# Design review: an antibody Fv against a bacterial GST N-terminal domain-containing protein

The target was a bacterial GST N-terminal domain-containing protein.

Target sequence: MDLKLYYKETCPFCKKVLRFIEKKGIKDVELVDIKADEANEKYLIEKGGMDQVPCLFIDEKPMYESMDIIKFLDEKFQ

Starting Fv, numbered sequentially along each chain: VH: QVQLVQSGAEVKKPGASVKVSCKASGYTFTHYAMHWVRQAPGQGLEWMGYIGPKIGKTKYNEKFRGKATMTSDTSASTAYMELSSLRSDDTAVYYCARSDSENRIFYYWGQGTTVTVSS VL: DIVMTQSPSTLSASVGDRVTITCKASQDIGTLLAWYQQKPGKAPKLLISDASTLQSGVPSRFSGSGSGTEFTLTISSLQPDDFATYFCQQYYSFSTTFGQGTKLEIK

All structures and binding effects here are model predictions, and experiments might show otherwise.

## Step 1: heavy A33G

The heavy A33G variant was predicted to engage the target less strongly than its parent, the starting design. Heavy Ala33, in CDR-H1, had only grazed target Met50 and Gln52. With glycine there, the complex could not be modelled reliably, so there were no new contacts to compare. The methyl group may have filled a small space, or glycine may have left the backbone too flexible. Alanine stayed.

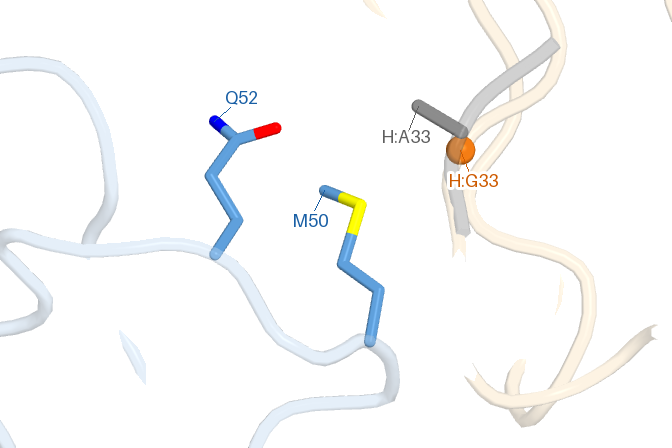
Heavy A33G beside target Met50 and Gln52, with the old side chain in gray, the new one in orange and target residues in blue. These views use one predicted model apiece and draw its polar contacts as dashes; the discussion ignores those that don't recur across predictions.

## Step 2: heavy E102D

Predicted binding was roughly preserved under heavy E102D. In CDR-H3, heavy Glu102 had hydrogen-bonded to target Thr10 and the backbone of target Cys11, and also rested against that cysteine. Aspartate, shorter by a methylene, gave up those hydrogen bonds but still touched Cys11 and lay against target Lys8 in a salt bridge. Elsewhere, light Phe94 lost contact with target Glu65. The ion pair plausibly made up for what was lost, but with no net gain the parent was unchanged.

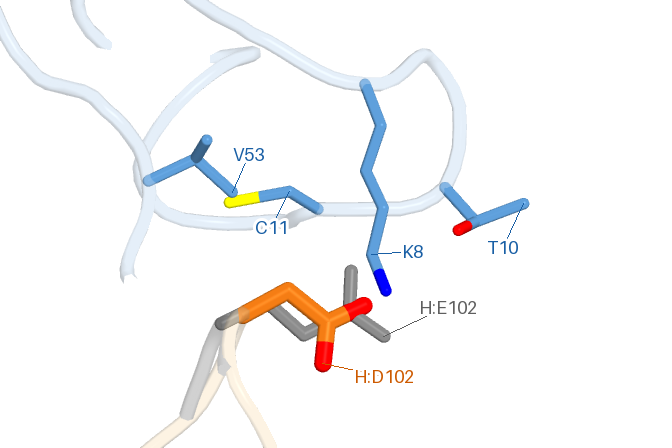
Heavy E102D with target Lys8, Thr10, Cys11 and Val53.

## Step 3: heavy E102N

The heavy E102N swap weakened predicted affinity for the target. No dependable bound structure emerged to show what became of the glutamate's hydrogen bonds to target Thr10 and Cys11. Asparagine is about the size of aspartate but neutral, which suggested that a short side chain here needed a negative charge to compensate through target Lys8. The parent kept heavy Glu102.

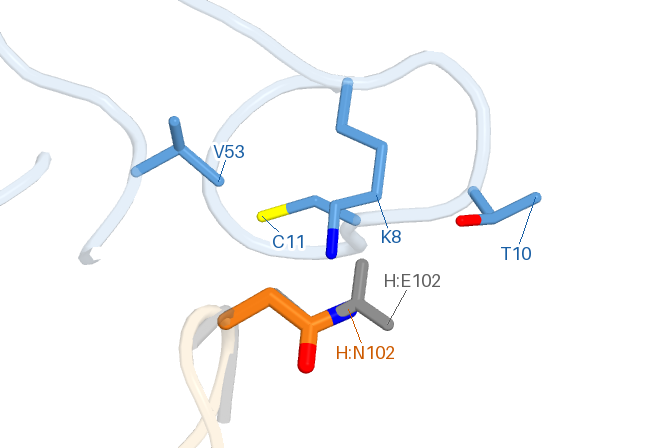
Heavy E102N near target Lys8, Thr10, Cys11 and Val53.

## Step 4: heavy S101A

The Fv carrying heavy S101A was computed to bind less strongly than the parent. Heavy Ser101, in CDR-H3, had hydrogen-bonded to target Lys8, sat against target Asp51 and made a main-chain hydrogen bond with the backbone of target Val53. Alanine can in principle keep a backbone pairing, but it has no hydroxyl to offer a lysine. That loss was a likely cause, although the variant's placement was too uncertain to confirm it. Serine was retained.

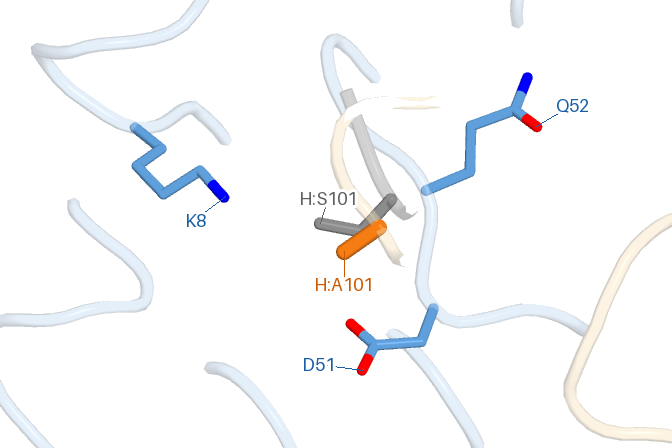
Heavy S101A with target Lys8, Asp51 and Gln52.

## Step 5: light F94H

Modelled binding improved under light F94H. Light Phe94, in CDR-L3, had leaned on target Glu65, whereas histidine settled against target Phe13. Contacts also appeared between heavy Lys57 and target Met50, and between heavy Glu102 and target Thr10. A smaller, more polar ring may have suited the surroundings of the target's carboxylate better, though the histidine showed no hydrogen bond of its own. This variant became the parent.

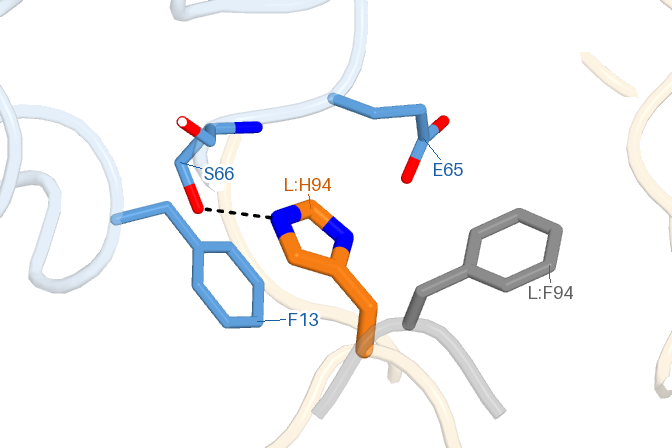
Light F94H beside target Phe13, Glu65 and Ser66.

## Step 6: heavy N103T

Heavy N103T raised predicted affinity for the target. Both asparagine and threonine at this CDR-H3 position rested on target Pro12, and heavy Lys57 lost its recent contact with target Met50, so the contacts did not explain the gain. One possibility was that the beta-branched threonine steadied the loop carrying heavy Ser101, Glu102 and Arg104. The swap was carried forward alongside light F94H.

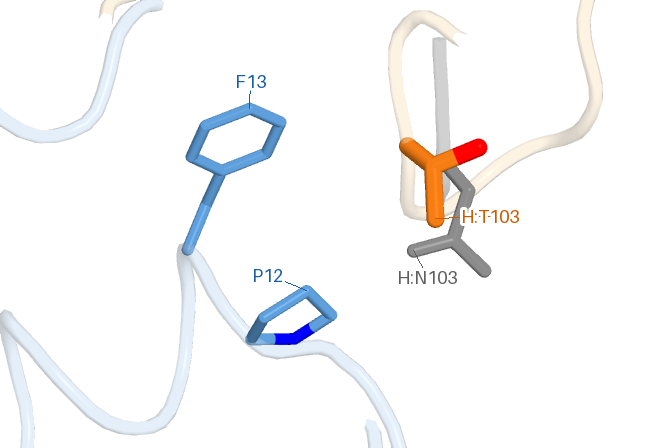
Heavy N103T with target Pro12 and Phe13.

## Step 7: light Y92V

The light Y92V variant was expected to hold the target less tightly than the parent did. Light Tyr92, in CDR-L3, had lain against target Lys16 and hydrogen-bonded to it through its own backbone. Valine kept the hydrogen bond but lost the packing. An aromatic ring gives a lysine's long aliphatic stem a broad surface to rest on, and valine was probably too short to do the same. Tyrosine stayed.

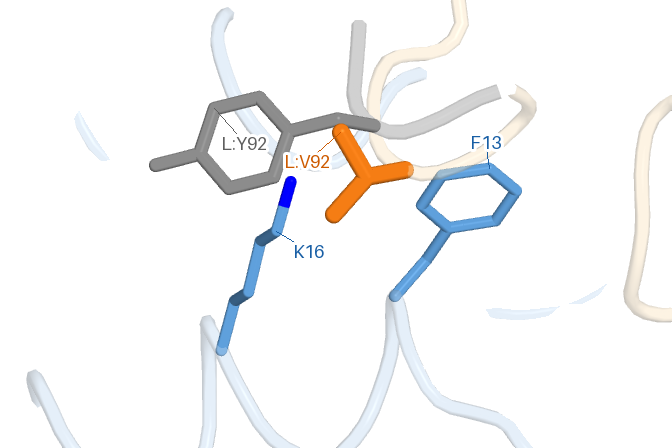
Light Y92V near target Phe13 and Lys16.

## Step 8: heavy E102R

Computed binding was impaired under heavy E102R. In this parent, heavy Glu102 had formed a salt bridge with target Lys8 in addition to its hydrogen bonds to target Thr10 and the Cys11 backbone. Arginine still touched Thr10 and Cys11, but traded those polar interactions for a hydrogen bond to the Thr10 backbone. Reversing the charge beside a lysine, while replacing a hydrogen-bond acceptor with a bulky donor, was the likely cost. The swap was dropped.

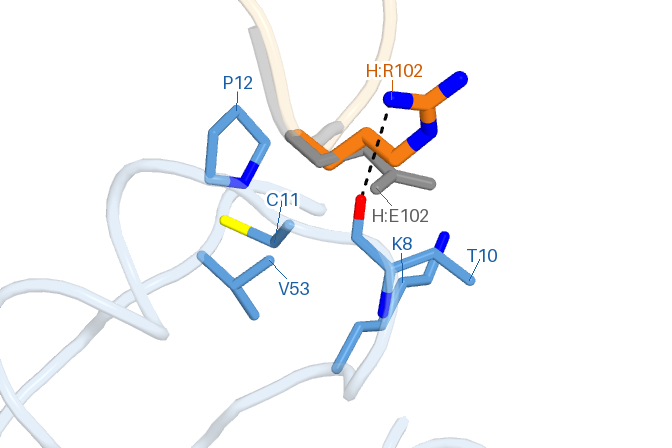
Heavy E102R among target Lys8, Thr10, Cys11, Pro12 and Val53.

## Step 9: heavy Y50S

Heavy Y50S sharply weakened predicted affinity. In CDR-H2, heavy Tyr50 had packed against target Met50 and Glu65 while hydrogen-bonding to target Gln52 and Glu65. The serine variant gave no trustworthy model of the complex. Serine also has a hydroxyl, but holds it close to the backbone, so it presumably could neither reach the same partners nor fill the space left by the ring. The parent kept tyrosine.

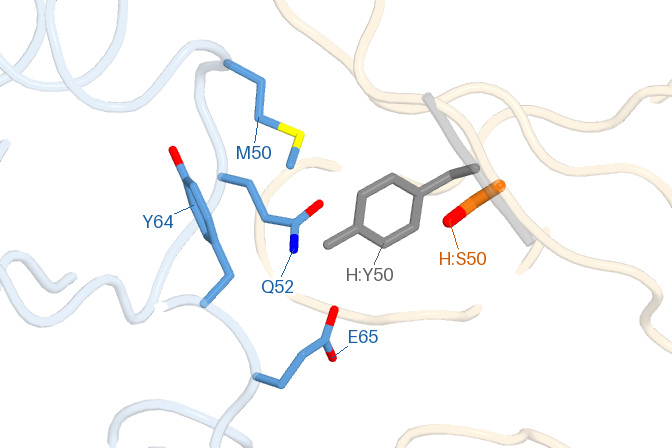
Heavy Y50S with target Met50, Gln52, Tyr64 and Glu65.

## Step 10: light H94E

The light H94E variant was predicted to engage the target far more strongly than the parent. In the current parent's structure, light His94 had touched target Glu65 and Met67. Glutamate fitted against target Phe13, Glu65 and Ser66, and hydrogen-bonded to both the side chain and the backbone of Ser66. Heavy Arg104 also gained contact with target Phe13, while heavy Thr103 came away from target Pro12.

The new carboxylate lay close to target Glu65, which charge alone would have argued against. However, target Ser66 sat at the start of a helix, where exposed backbone amides and a serine hydroxyl often make a good site for an anion. Those hydrogen bonds apparently outweighed the repulsion, which the salt bridge from heavy Arg104 to target Glu65 may also have softened. Light Glu94 joined heavy Thr103 in the new parent.

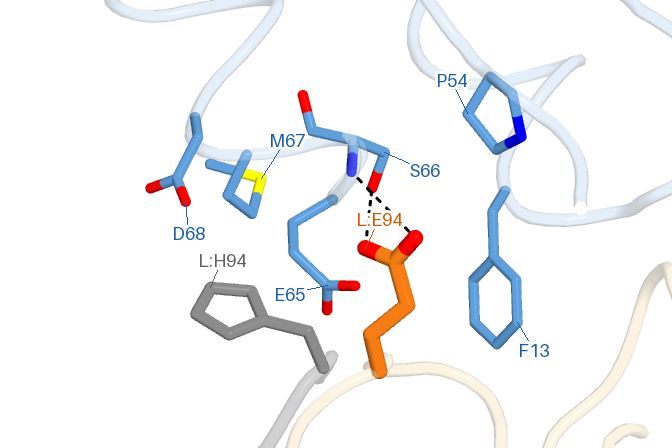
Light H94E among target Phe13, Pro54, Glu65, Ser66, Met67 and Asp68.

## Step 11: heavy Y50L

Predicted binding suffered under heavy Y50L. Leucine maintained the contact with target Met50, but lost the tyrosine's packing against target Glu65 and its hydrogen bonds to target Gln52 and Glu65. Together with the serine result, this suggested that neither hydrophobic bulk nor a hydroxyl was enough alone. Tyrosine supplied a packing surface with a polar group at its far end, and it remained in the parent.

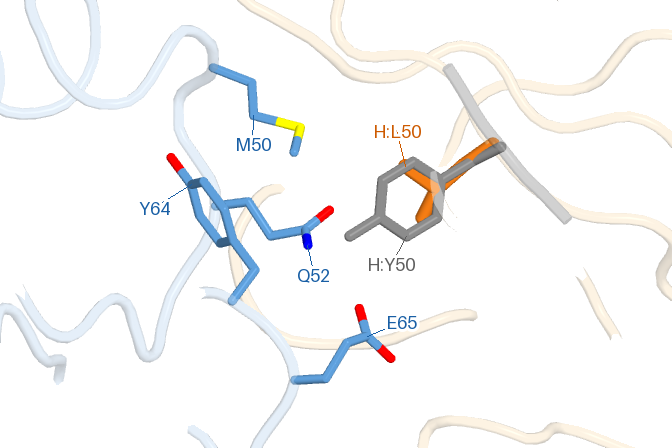
Heavy Y50L beside target Met50, Gln52, Tyr64 and Glu65.

## Step 12: heavy I55L

Heavy I55L left modelled affinity about where it was. Either isomer at this CDR-H2 position covered target Gly48 and Gly49. Nearby, heavy Lys57 gained packing against target Pro62, and heavy Lys54 lost its contact with target Ile45. Glycines present mostly backbone, so this patch probably cared little about where the side chain branched. The parent kept isoleucine.

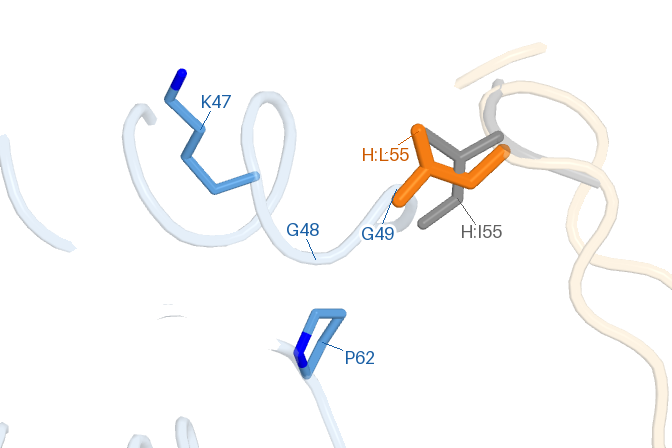
Heavy I55L with target Lys47, Gly48, Gly49 and Pro62.

## Step 13: heavy E102Q

The heavy E102Q variant was computed to bind about as strongly as the parent. Glutamine kept the hydrogen bond to target Thr10 and the packing against target Thr10 and Cys11. It lost the glutamate's contact with target Lys8 and the hydrogen bond to the Cys11 backbone.

A negative charge therefore seemed dispensable when the side chain was long enough to reach Thr10. That reading also fitted the shorter residues, of which only the charged aspartate was tolerated, although they had been tried on an earlier parent. Heavy Glu102 stayed.

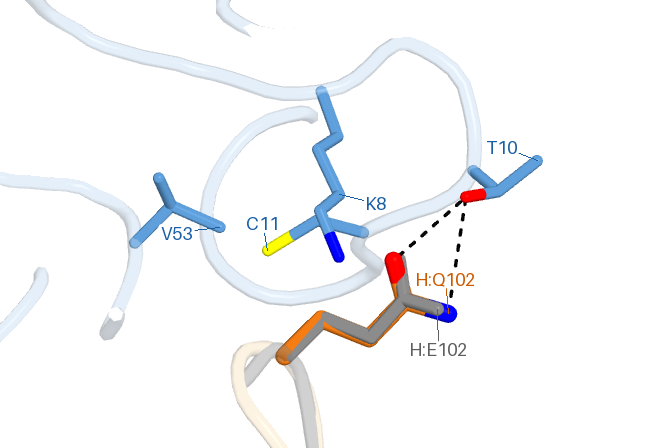
Heavy E102Q near target Lys8, Thr10, Cys11 and Val53.

## Step 14: heavy R104V

Binding was predicted to weaken under heavy R104V. Heavy Arg104, in CDR-H3, had rested against target Phe13 and formed a salt bridge with target Glu65. Valine kept only the Phe13 contact. The salt bridge from heavy Lys59 to target Asp68 disappeared too, as did the hydrogen bond from heavy Lys57 to the backbone of target Pro62. The arginine's ion pair may thus have helped to seat the heavy chain along this acidic stretch. The swap was not kept.

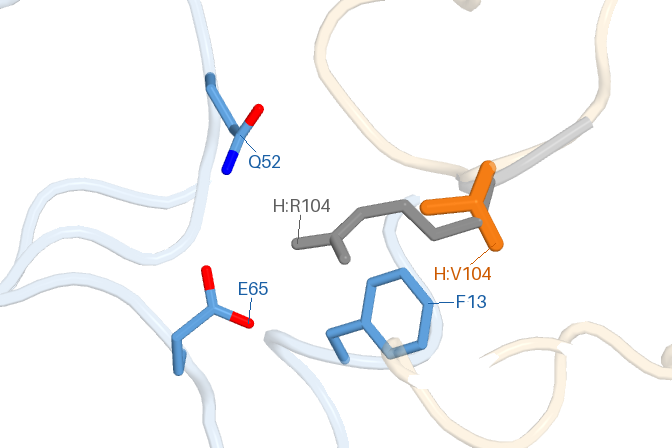
Heavy R104V with target Phe13, Gln52 and Glu65.

## Step 15: light E94F

Light E94F, a return to the starting residue, greatly reduced predicted affinity. Phenylalanine only brushed target Phe13 and Glu65, and the glutamate's hydrogen bonds to target Ser66 were gone. Heavy Thr103 regained contact with target Pro12, while heavy Lys57 lost its hydrogen bond to the backbone of target Pro62. Removing the like charge beside Glu65 evidently did not compensate, which supported the inference that Ser66 was the important partner for this position. Light Glu94 was retained.

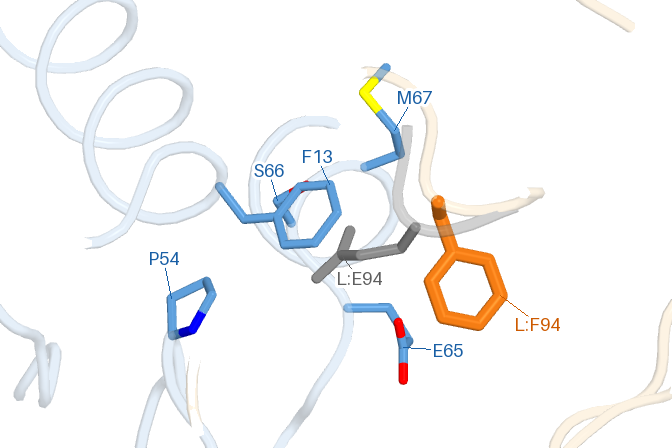
Light E94F among target Phe13, Pro54, Glu65, Ser66 and Met67.

## Final design: heavy N103T/light F94E

The best design was the parent established in step 10, which differed from the start by heavy N103T/light F94E. It was predicted to bind far better than the starting Fv, and its interface was modelled with confidence.

Final sequence: VH: QVQLVQSGAEVKKPGASVKVSCKASGYTFTHYAMHWVRQAPGQGLEWMGYIGPKIGKTKYNEKFRGKATMTSDTSASTAYMELSSLRSDDTAVYYCARSDSETRIFYYWGQGTTVTVSS VL: DIVMTQSPSTLSASVGDRVTITCKASQDIGTLLAWYQQKPGKAPKLLISDASTLQSGVPSRFSGSGSGTEFTLTISSLQPDDFATYFCQQYYSESTTFGQGTKLEIK

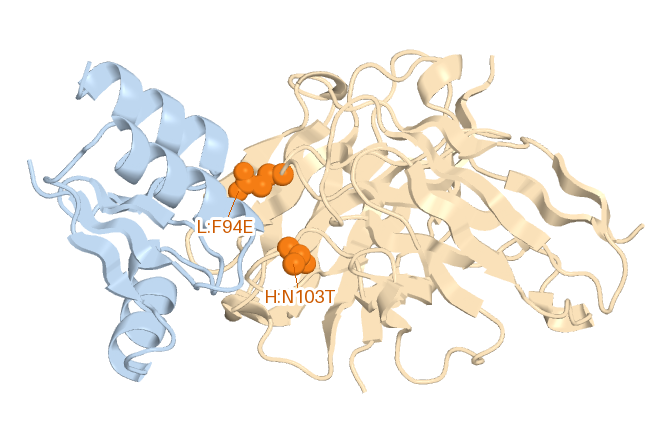
The whole final complex, with the target in pale blue, the Fv in pale orange and the side chains changed by heavy N103T/light F94E as orange spheres.

## What the target wanted from a binder

The predictions favored a hydrogen-bond acceptor at light position 94 that could reach the side chain and backbone of target Ser66. Glutamate did much better there than histidine or phenylalanine, despite the neighbouring target Glu65. They also favored tyrosine at heavy position 50, spanning target Met50, Gln52 and Glu65, and the long, positive arginine at heavy position 104, paired with Glu65.

Around target Lys8, Thr10 and Cys11, the models preferred serine at heavy position 101 and accepted glutamate, glutamine or aspartate at heavy position 102. Threonine was favored over asparagine at heavy position 103 for reasons the contacts left open, and tyrosine over valine at light position 92, against target Lys16. Heavy position 55 took isoleucine or leucine about equally well.

Several other contacts supported the final interface but were never tested by a swap. Heavy Lys54 and Lys59 formed salt bridges with target Glu46 and Asp68 respectively, heavy His31 paired backbones with target Asp51, and light Leu32 rested on target Pro12.

The predictions argued most strongly against serine at heavy position 50 and phenylalanine at light position 94. In the heavy chain, they also disfavored glycine at 33, leucine at 50, alanine at 101, asparagine or arginine at 102, and valine at 104. In general, they rewarded side chains with the reach and polarity to meet a specific partner, and keeping only a nonpolar contact at such a site did not preserve predicted binding.